The binder covers a mostly greasy patch on the tail fiber protein: a set of strands showing aliphatic and aromatic side chains, bordered by loops that carry charged residues of both signs. The binder is a 94-residue minibinder with two helices, an N-terminal strand and a long C-terminal tail. Everything below was computed: a structure prediction model, not a lab assay, supplied both the poses and the rankings.

Target, tail fiber protein: MAAGLQCFDAQGRLTLDVTDRMGRVVGSVLTGNNAGDITDSGMSYGDPWFMVVLQPGQSEGYFYQGGAVVTKWRPAVTINGNNISWTAGVPSLLIYGVY

Starting binder: GPPIRIRKNLKNASEEELNKILGQLLDLLEEVAERLSGERRMILMNIIEFLIAKVLEKIMAKRGVDVEVNPVAEVSEIPDDYDYDGYDIEIGIR

Backbone model:
């Protein structure tokens, strides 16, 4: 059985084969604690996508620190052409690519 | 529309096969976001995003980058029998 994504109806018959487009991971970057950006020409070869994966041991939510509630969230990511940028947030691995 | 079951096998997939599955999952995510609404849309998008993360984990491993994908949002609607490493996975869209 070749690897692939197949969709079946309730009778088990194939009903959807969504695309022949290849997803491609262009690169990845560790975001750390601060906002940042990178430029990667590989992003010019298709439609952009990204995924943010929290570093091991990190979590999101509200935390009590130094007598105050502190909010921790993953970085918000913006892709503009070949530039990939993110806000300050929980240290994460940002994986990006095109399809 | 009719229920849709998604099957994939990641156990022995090559990077090229994983790239194809990634593209298919990204297209499916876009279709769900555009065609569904409410709780069903949210549940399916969360499941598809989780699958994308698992496919990326395998792609990155083939590139020598060890990534542990840890879901950080509560995804209460993913079945416990869900197998993203080597068995068929079925997701119903009703």
């Amino acid at each position: 059985m070749a690897a692939g994504l197949q969709c079946f109806d309730a009778q088990g018959r194939l009903t959807l084969d969504v695309t022949d487009r290849m997803g491609r991971v262009v690169g990845s970057v560790l975001t750390g604690n601060n906002a940042g950006d990178i430029t990667d020409s590989g992003m010019s070869y298709g439609d952009p996508w990204f995924m943010v994966v929290l570093q091991p041991g990190q979590s999101e939510g509200y935390f009590y620190q130094g007598g105050a509630v502190v909010t921790k969230w993953r970085p918000a990511v913006t892709i503009n052409g070949n530039n990939i940028s993110w806000t300050a947030g929980v240290p994460s691995l940002l994986i990006y690519g095109v399809y | 529309g009719p229920p849709i079951r998604i099957r994939k096998n990641l156990k022995n997939a090559s990077e090229e096969e994983l790239n194809k599955i990634l593209g298919q999952l990204l297209d499916l995510l876009e279709e769900v976001a555009e065609r569904l609404s409410g709780e069903r849309r949210m549940i399916l998008m969360n499941i598809i995003e989780f699958l994308i993360a698992k496919v990326l984990e395998k792609i990155m491993a083939k590139r020598g980058v060890d990534v542990e994908v840890n879901p950080v949002a509560e995804v209460s609607e993913i079945p416990d029998d869900y197998d993203y490493d080597g068995y068929d996975i079925e997701i119903g869209i009703r």

In the starting pose, helix 1 of the binder ran along the target's L5, V18, G23, W49 and Y99, with L22, L26, Q24, D27 and E30 among its contact residues. Helix 2 laid I52, L56, I59, M60 and R63 over the target's V25, W49, M51 and I95. The binder's strand 1 met the target's L5, C7 and F8. Each design below was made from the template, meaning the best-ranked design up to that point.

The first design carried two helix 1 edits, L22Y and E30L, and it ranked far worse than the template. In the template, L22 sat against the target's G23 and W49, while E30 hydrogen-bonded to the target's Y99. With both edits in, the model no longer settled on a placement. A likely reason is that leucine at position 30 cannot replace the glutamate's hydrogen bond, but the pair was not separated, so L22Y may share the blame. The template was unchanged.

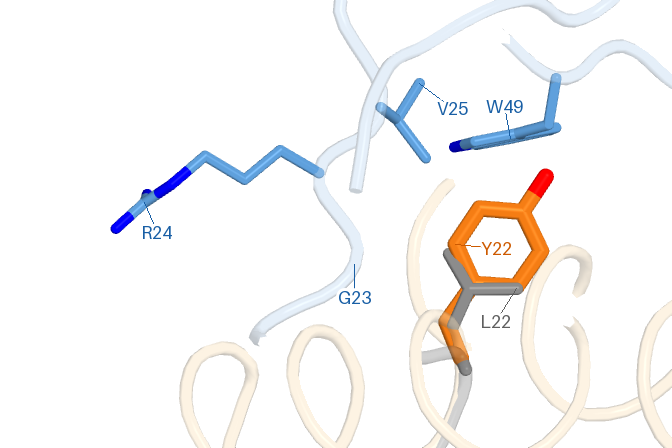
L22Y laid onto the earlier design's pose, with the old side chain in gray, the new one in orange and the target's G23, R24, V25 and W49 in blue. Throughout, dashed lines are the polar contacts of just the one model drawn; a bond that most other predictions lack is treated as absent in the text.

K20R and L29R, both on helix 1, came next, and together they ranked better. K20 had rested on the target's M22, and R20 did the same. L29 had no steady partner on the target, whereas R29 came lightly against the target's W49. Elsewhere, the binder's I6 let go of the target's L5. Arginine may suit position 29 because the leucine there was greasy without being buried against the target, though the two edits were never tested apart. Both were carried forward in the new template.

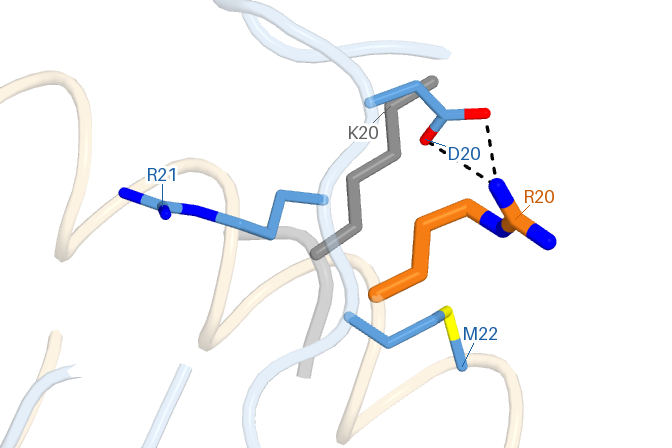
K20R beside the target's D20, R21 and M22.

On helix 2, L56Q was combined with I59V, and the design ranked far worse. L56 had filled space against the target's W49 and M51, and I59 had touched the target's V25 only lightly. Neither new side chain was given a reliable position. Putting a polar amide among greasy neighbors probably did much of the harm, since I59V keeps the character of its residue, but that is an inference from a pair. The template stayed.

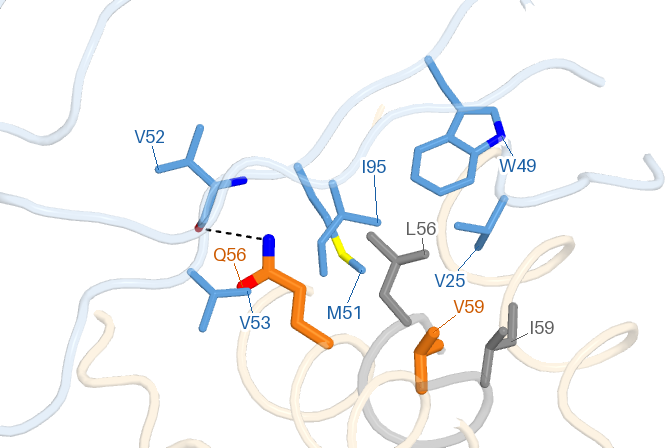
L56Q and I59V, with the target's V25, W49, M51, V52, V53 and I95.

L26F, a single edit in the middle of helix 1, ranked worse. The leucine had lain against the target's W49 and Y99, and the phenylalanine met the same two residues. The binder's I4 even gained a contact with the target's C7. The listed contacts therefore do not explain the drop; the larger ring may simply fit less well. The template kept L26.

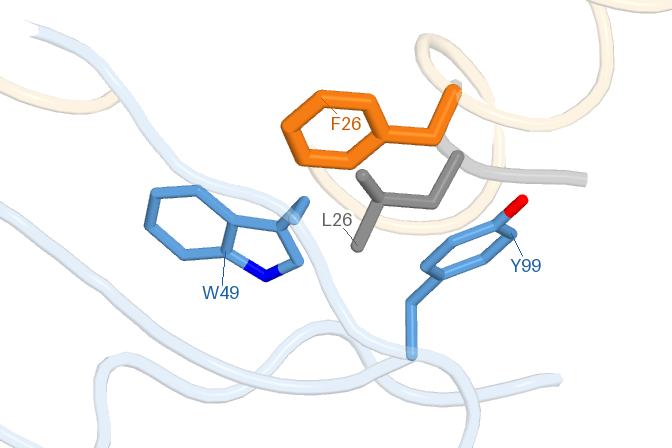
L26F facing the target's W49 and Y99.

G23D, also on helix 1, ranked far worse. The binder's G23 ran close to the target's R21, M22, G23 and Y99, touching each lightly. Once aspartate was there, the predicted placement was lost. Glycine has no side chain, so the likeliest problem is that this close approach left no room for one. The edit was dropped.

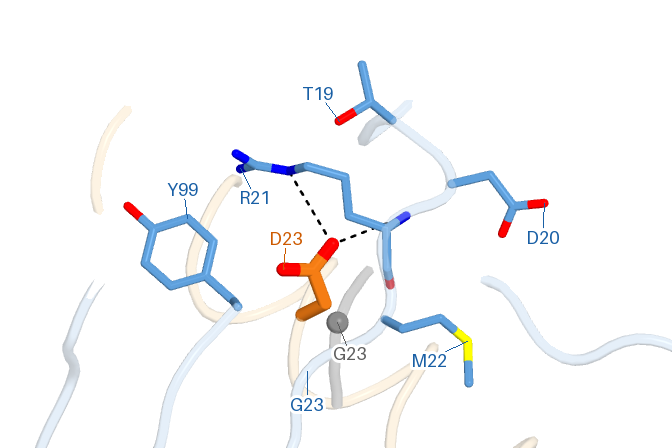
G23D on the binder, near the target's T19, D20, R21, M22, G23 and Y99.

The same glycine was edited again in G23I, this time together with L26Y, and the design ranked far worse. G23 had again skimmed the target's R21, M22, G23 and Y99, and L26 had rested on W49 and Y99. No dependable pose came back for either new residue. Isoleucine is uncharged, so its bulk is a plausible culprit at position 23, though L26Y may have contributed. The template did not change.

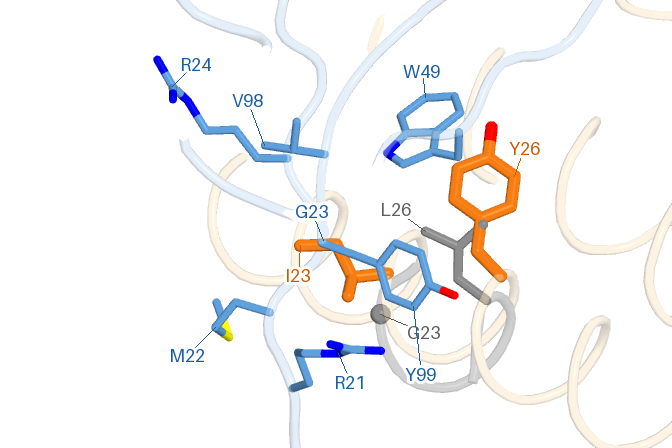
G23I and L26Y laid onto the earlier design's pose, with the target's R21, M22, G23, R24, W49, V98 and Y99.

G86H, in the binder's C-terminal loop, ranked about level with the template. Neither the glycine nor the histidine had a steady contact with the target. Small changes appeared elsewhere: the binder's P2, I4 and I6 gained the target's D9, C7 and L5, while L28 lost L5. A residue this far from the target probably has little direct say in the interface. The edit was not kept.

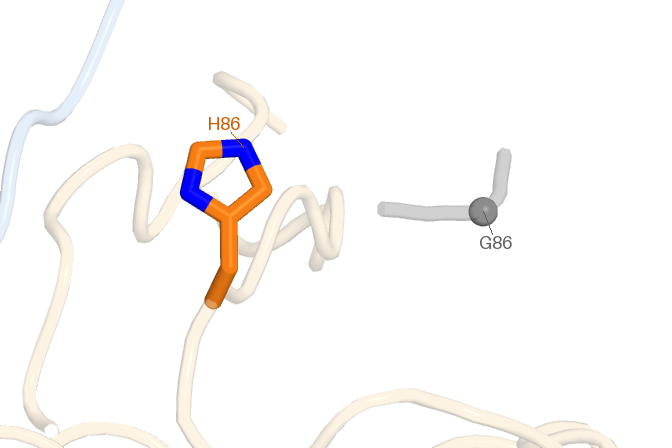
G86H, with the old binder laid onto the new pose; no target residue is close enough to be drawn.

E31K reversed a charge on helix 1, and the design ranked better. E31 had leaned on the target's L16. K31 instead used its side chain to hydrogen-bond to the backbone of the target's D17, and the binder's D27 gained a hydrogen bond to the backbone of T19. A positive charge probably suits this spot better than a negative one because the target's D17 is itself acidic. E31K joined K20R and L29R in the template.

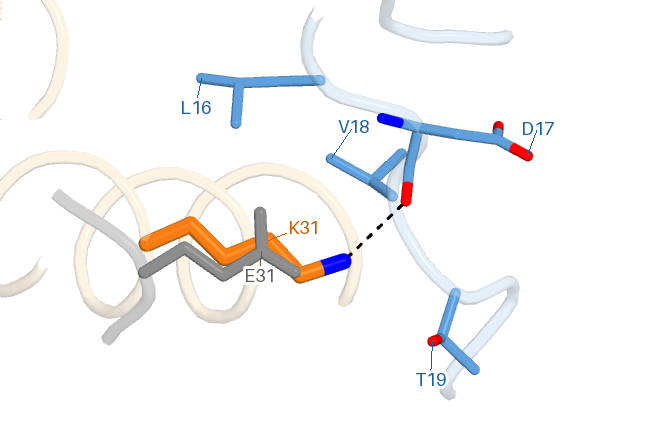
E31K by the target's L16, D17, V18 and T19.

I93L, near the end of the binder's tail, ranked about the same. The isoleucine had brushed the target's F8 and D9; the leucine brushed A2 and A3 instead. The binder's K8 lost its contact with A3. Exchanging one aliphatic side chain for another of the same size at a loosely held position would be expected to matter little. The template stayed as it was.

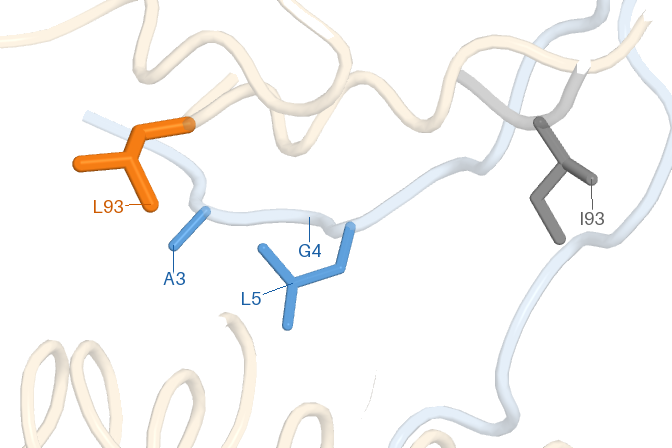
I93L, with the old binder laid onto the new pose and the target's A3, G4 and L5 drawn.

I91L, two residues earlier in the tail, also ranked about even with the template. I91 had sat against the target's L5, and L91 had no steady contact. K8 again came away from the target's A3. Losing both contacts without a change in rank suggests that neither was carrying much of the predicted binding. This edit was set aside too.

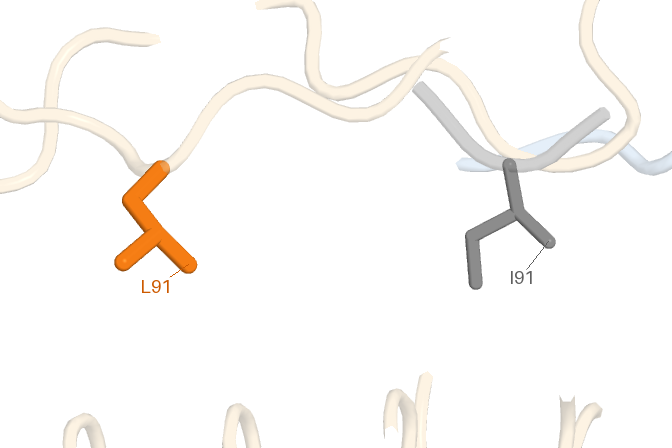
I91L, with the old binder laid onto the new pose; no target residue is close enough to be drawn.

K31I was then tried along with I93L, and the design ranked worse. K31 gave up its hydrogen bond to the backbone of the target's D17, and I31 only grazed L16 and V18. The binder's E30 also lost a salt bridge with the target's R21, and L28 lost V18, while M60 gained V25. Since I93L alone had been neutral, the drop points to K31I, probably because isoleucine cannot make the lysine's polar contact. The template kept K31.

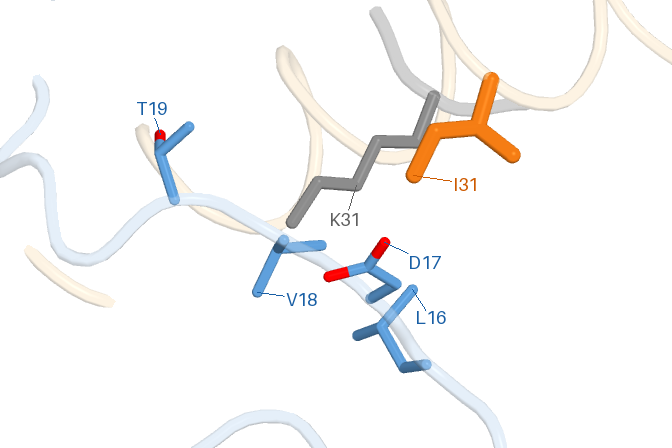
K31I next to the target's L16, D17, V18 and T19.

L22I and Q24M, both on helix 1, ranked worse as a pair. I22 still met the target's G23 but no longer W49. Q24 had hydrogen-bonded to the backbone of the target's A3, and M24 gave that up while lying against A3, G4, L5 and V18. More greasy contact at position 24 evidently did not make up for the losses. Methionine has no polar group to replace the amide, but the share of each edit is unknown. Neither was kept.

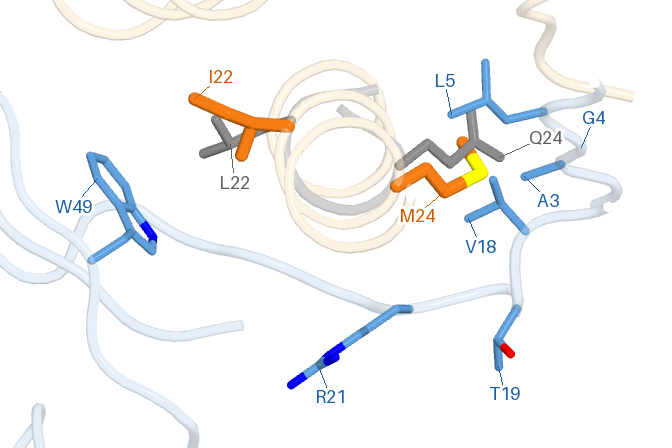
L22I and Q24M, with the target's A3, G4, L5, V18, T19, R21 and W49.

L26K put a charge in the middle of helix 1, and the design ranked far worse. The leucine had been pressed against the target's W49 and Y99; with lysine, the model found no trustworthy pose. A charged side chain probably pays too much to sit in such a greasy, aromatic spot. L26 remained in the template.

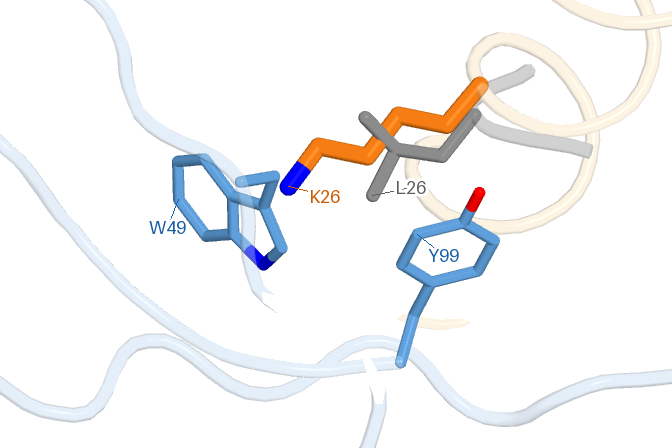
L26K laid onto the earlier design's pose, facing the target's W49 and Y99.

R40H, on helix 2, and E90Q, in the tail, ranked about the same as the template. R40 had grazed the target's F8 and E90 had grazed Q6; both light touches disappeared. The binder's Q24 gained a hydrogen bond to the target's D20, and K8 lost A3. Contacts this slight were probably not worth much to begin with. The template was unchanged.

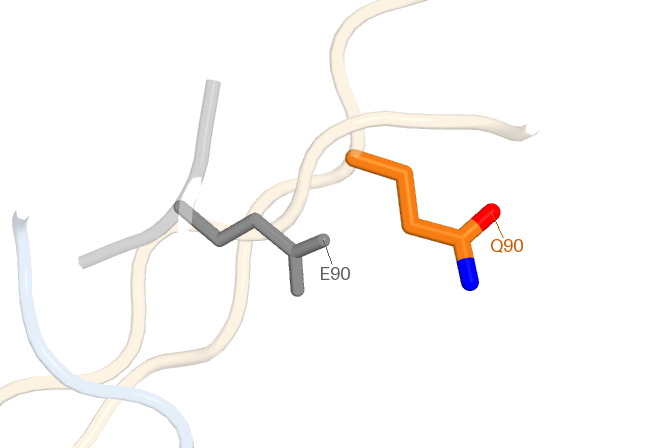
E90Q, with the old binder laid onto the new pose; no target residue is close enough to be drawn.

N70P and I89N, both in binder loops, ranked far better together. N70 had barely met the target's L54 and I89 had barely met G4 and L5; neither replacement had a steady contact. Elsewhere, the binder's P2, E16 and D27 gained the target's D9, M22 and T19, while K8 lost A3 and E30 lost its salt bridge with R21. These modest trades do not account for so large a gain. Asparagine may suit a mostly exposed position 89 better than isoleucine, but the pair was not split. Both edits entered the template.

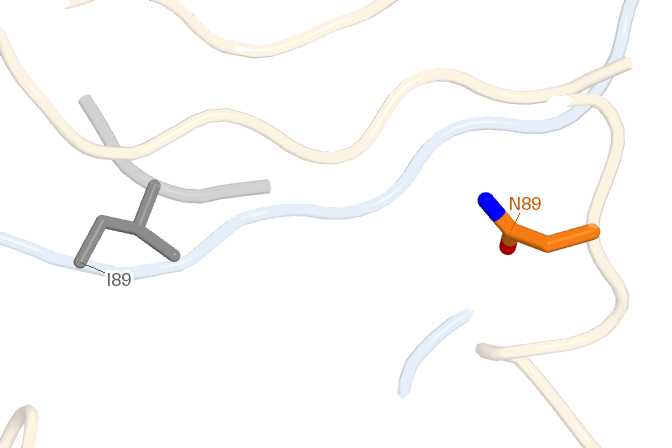
I89N, with the old binder laid onto the new pose; no target residue is close enough to be drawn.

I4M and L56I together ranked worse. M4 stayed on the target's C7, and I56 still reached W49, M51 and I95. The changes were elsewhere: R29 lost a hydrogen bond to the backbone of the target's F50, E16 lost M22 and M60 lost V25, while I59 gained V25. The edited positions kept their own partners, so the contacts do not show which edit was at fault. The template kept I4 and L56.

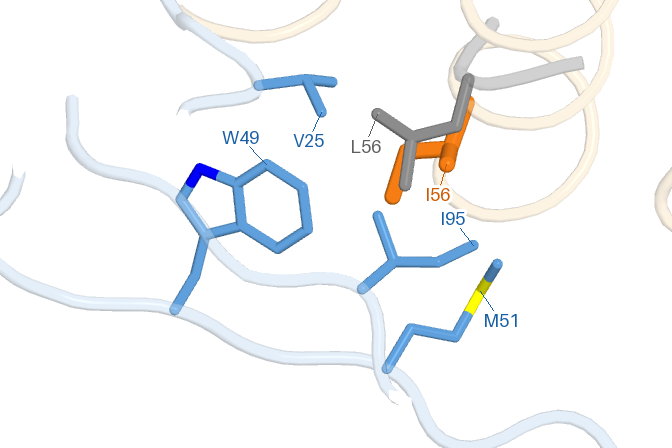
L56I among the target's V25, W49, M51 and I95.

P3L was paired with I91L, and the design ranked worse. P3 had only skimmed the target's F8, and L3 had no steady contact; L91 picked up a faint touch on T15. The whole pose shifted, and the binder's P2, E16 and I21 lost the target's D9, M22 and A3. Those losses fit the lower rank, though not why the shift happened. Neither edit was kept.

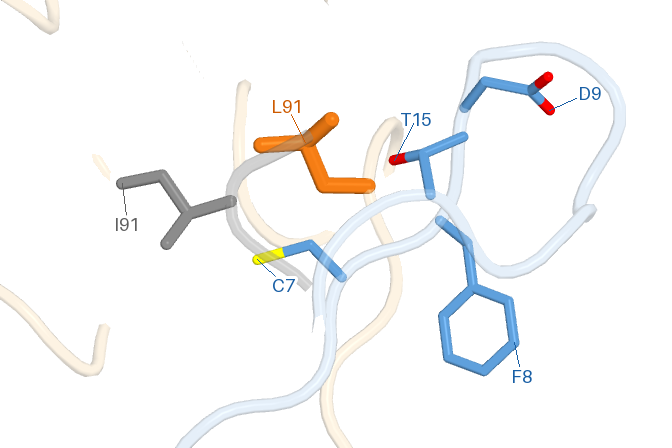
I91L, with the old binder laid onto the new pose and the target's C7, F8, D9 and T15 drawn.

P3L returned with S14T, and this design ranked about the same. Here L3 rested on the target's F8 and formed a backbone-to-backbone hydrogen bond with it, while P2 lost D9. Position 14 had no steady contact before or after. The new contact at L3 may have been offset by the loss at P2. The template stayed put.

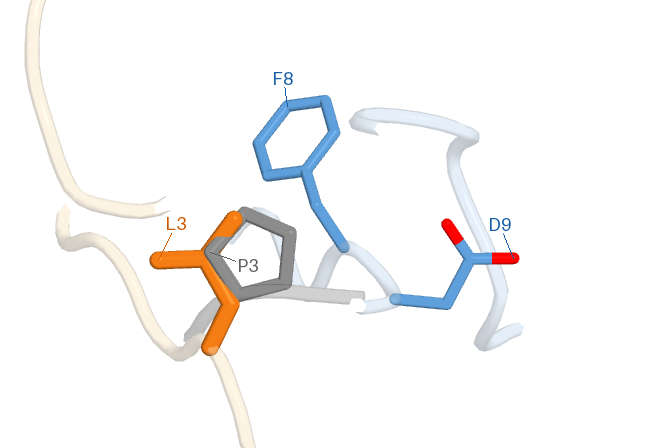
P3L near the target's F8 and D9.

N9F and A13L, around the start of helix 1, ranked worse. N9 had sat against the target's A3, but F9 found no steady partner; position 13 touched A3 lightly either way. E16 lost M22 and R29 lost its hydrogen bond to the backbone of F50, while Q24 gained G4 and D27 a hydrogen bond to T19. The large aromatic ring may have been too big for N9's place, though A13L was changed too. The template was retained.

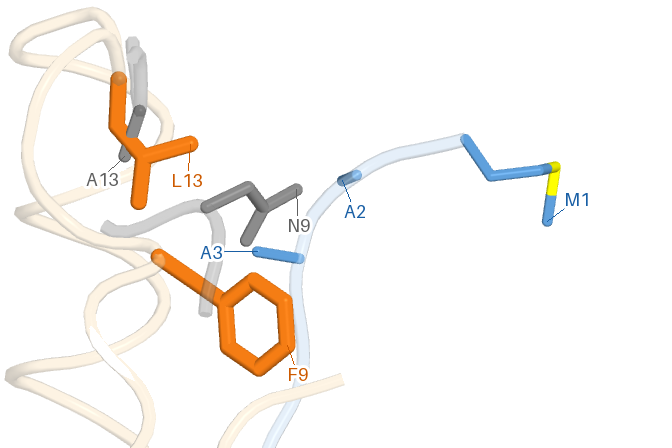
N9F and A13L, with the target's M1, A2 and A3.

The best design was therefore the template carrying K20R, L29R, E31K, N70P and I89N, which ranked far better than the starting binder.

Final binder: GPPIRIRKNLKNASEEELNRILGQLLDLREKVAERLSGERRMILMNIIEFLIAKVLEKIMAKRGVDVEVPPVAEVSEIPDDYDYDGYDNEIGIR

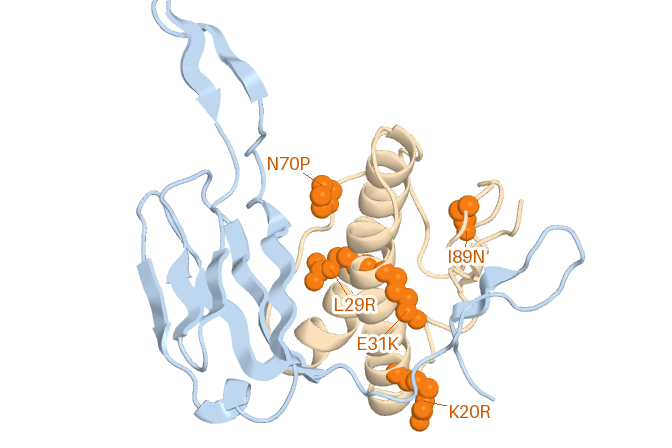
The whole final complex, with the target in pale blue, the binder in pale orange and the side chains that differ from the start as orange spheres.

For this target, the predictions favor a greasy core with polar contacts around it. On helix 1, position 26 should stay leucine against the target's W49 and Y99: phenylalanine ranked worse and lysine far worse. L22 and, on helix 2, L56 also look best as leucine, though their replacements were only tested in pairs. Position 23 should stay glycine where the binder passes close to the target's R21 to G23; aspartate alone ranked far worse, and isoleucine failed alongside another edit.

Around that core, position 31 wants a positive charge near the target's D17, since lysine outranked both glutamate and isoleucine. Arginines at 20 and 29 are favored as a pair, as are P70 and N89, with the credit within each pair unresolved. Q24 and E30 are worth keeping for their hydrogen bonds, with the same caution about paired edits. The tail at 86, 91 and 93 tolerated single edits, so it offers little to gain from like-for-like swaps. The main things to avoid are charge or extra bulk at position 26, any side chain at position 23, and trading a polar contact for a greasy one at the helix 1 edge.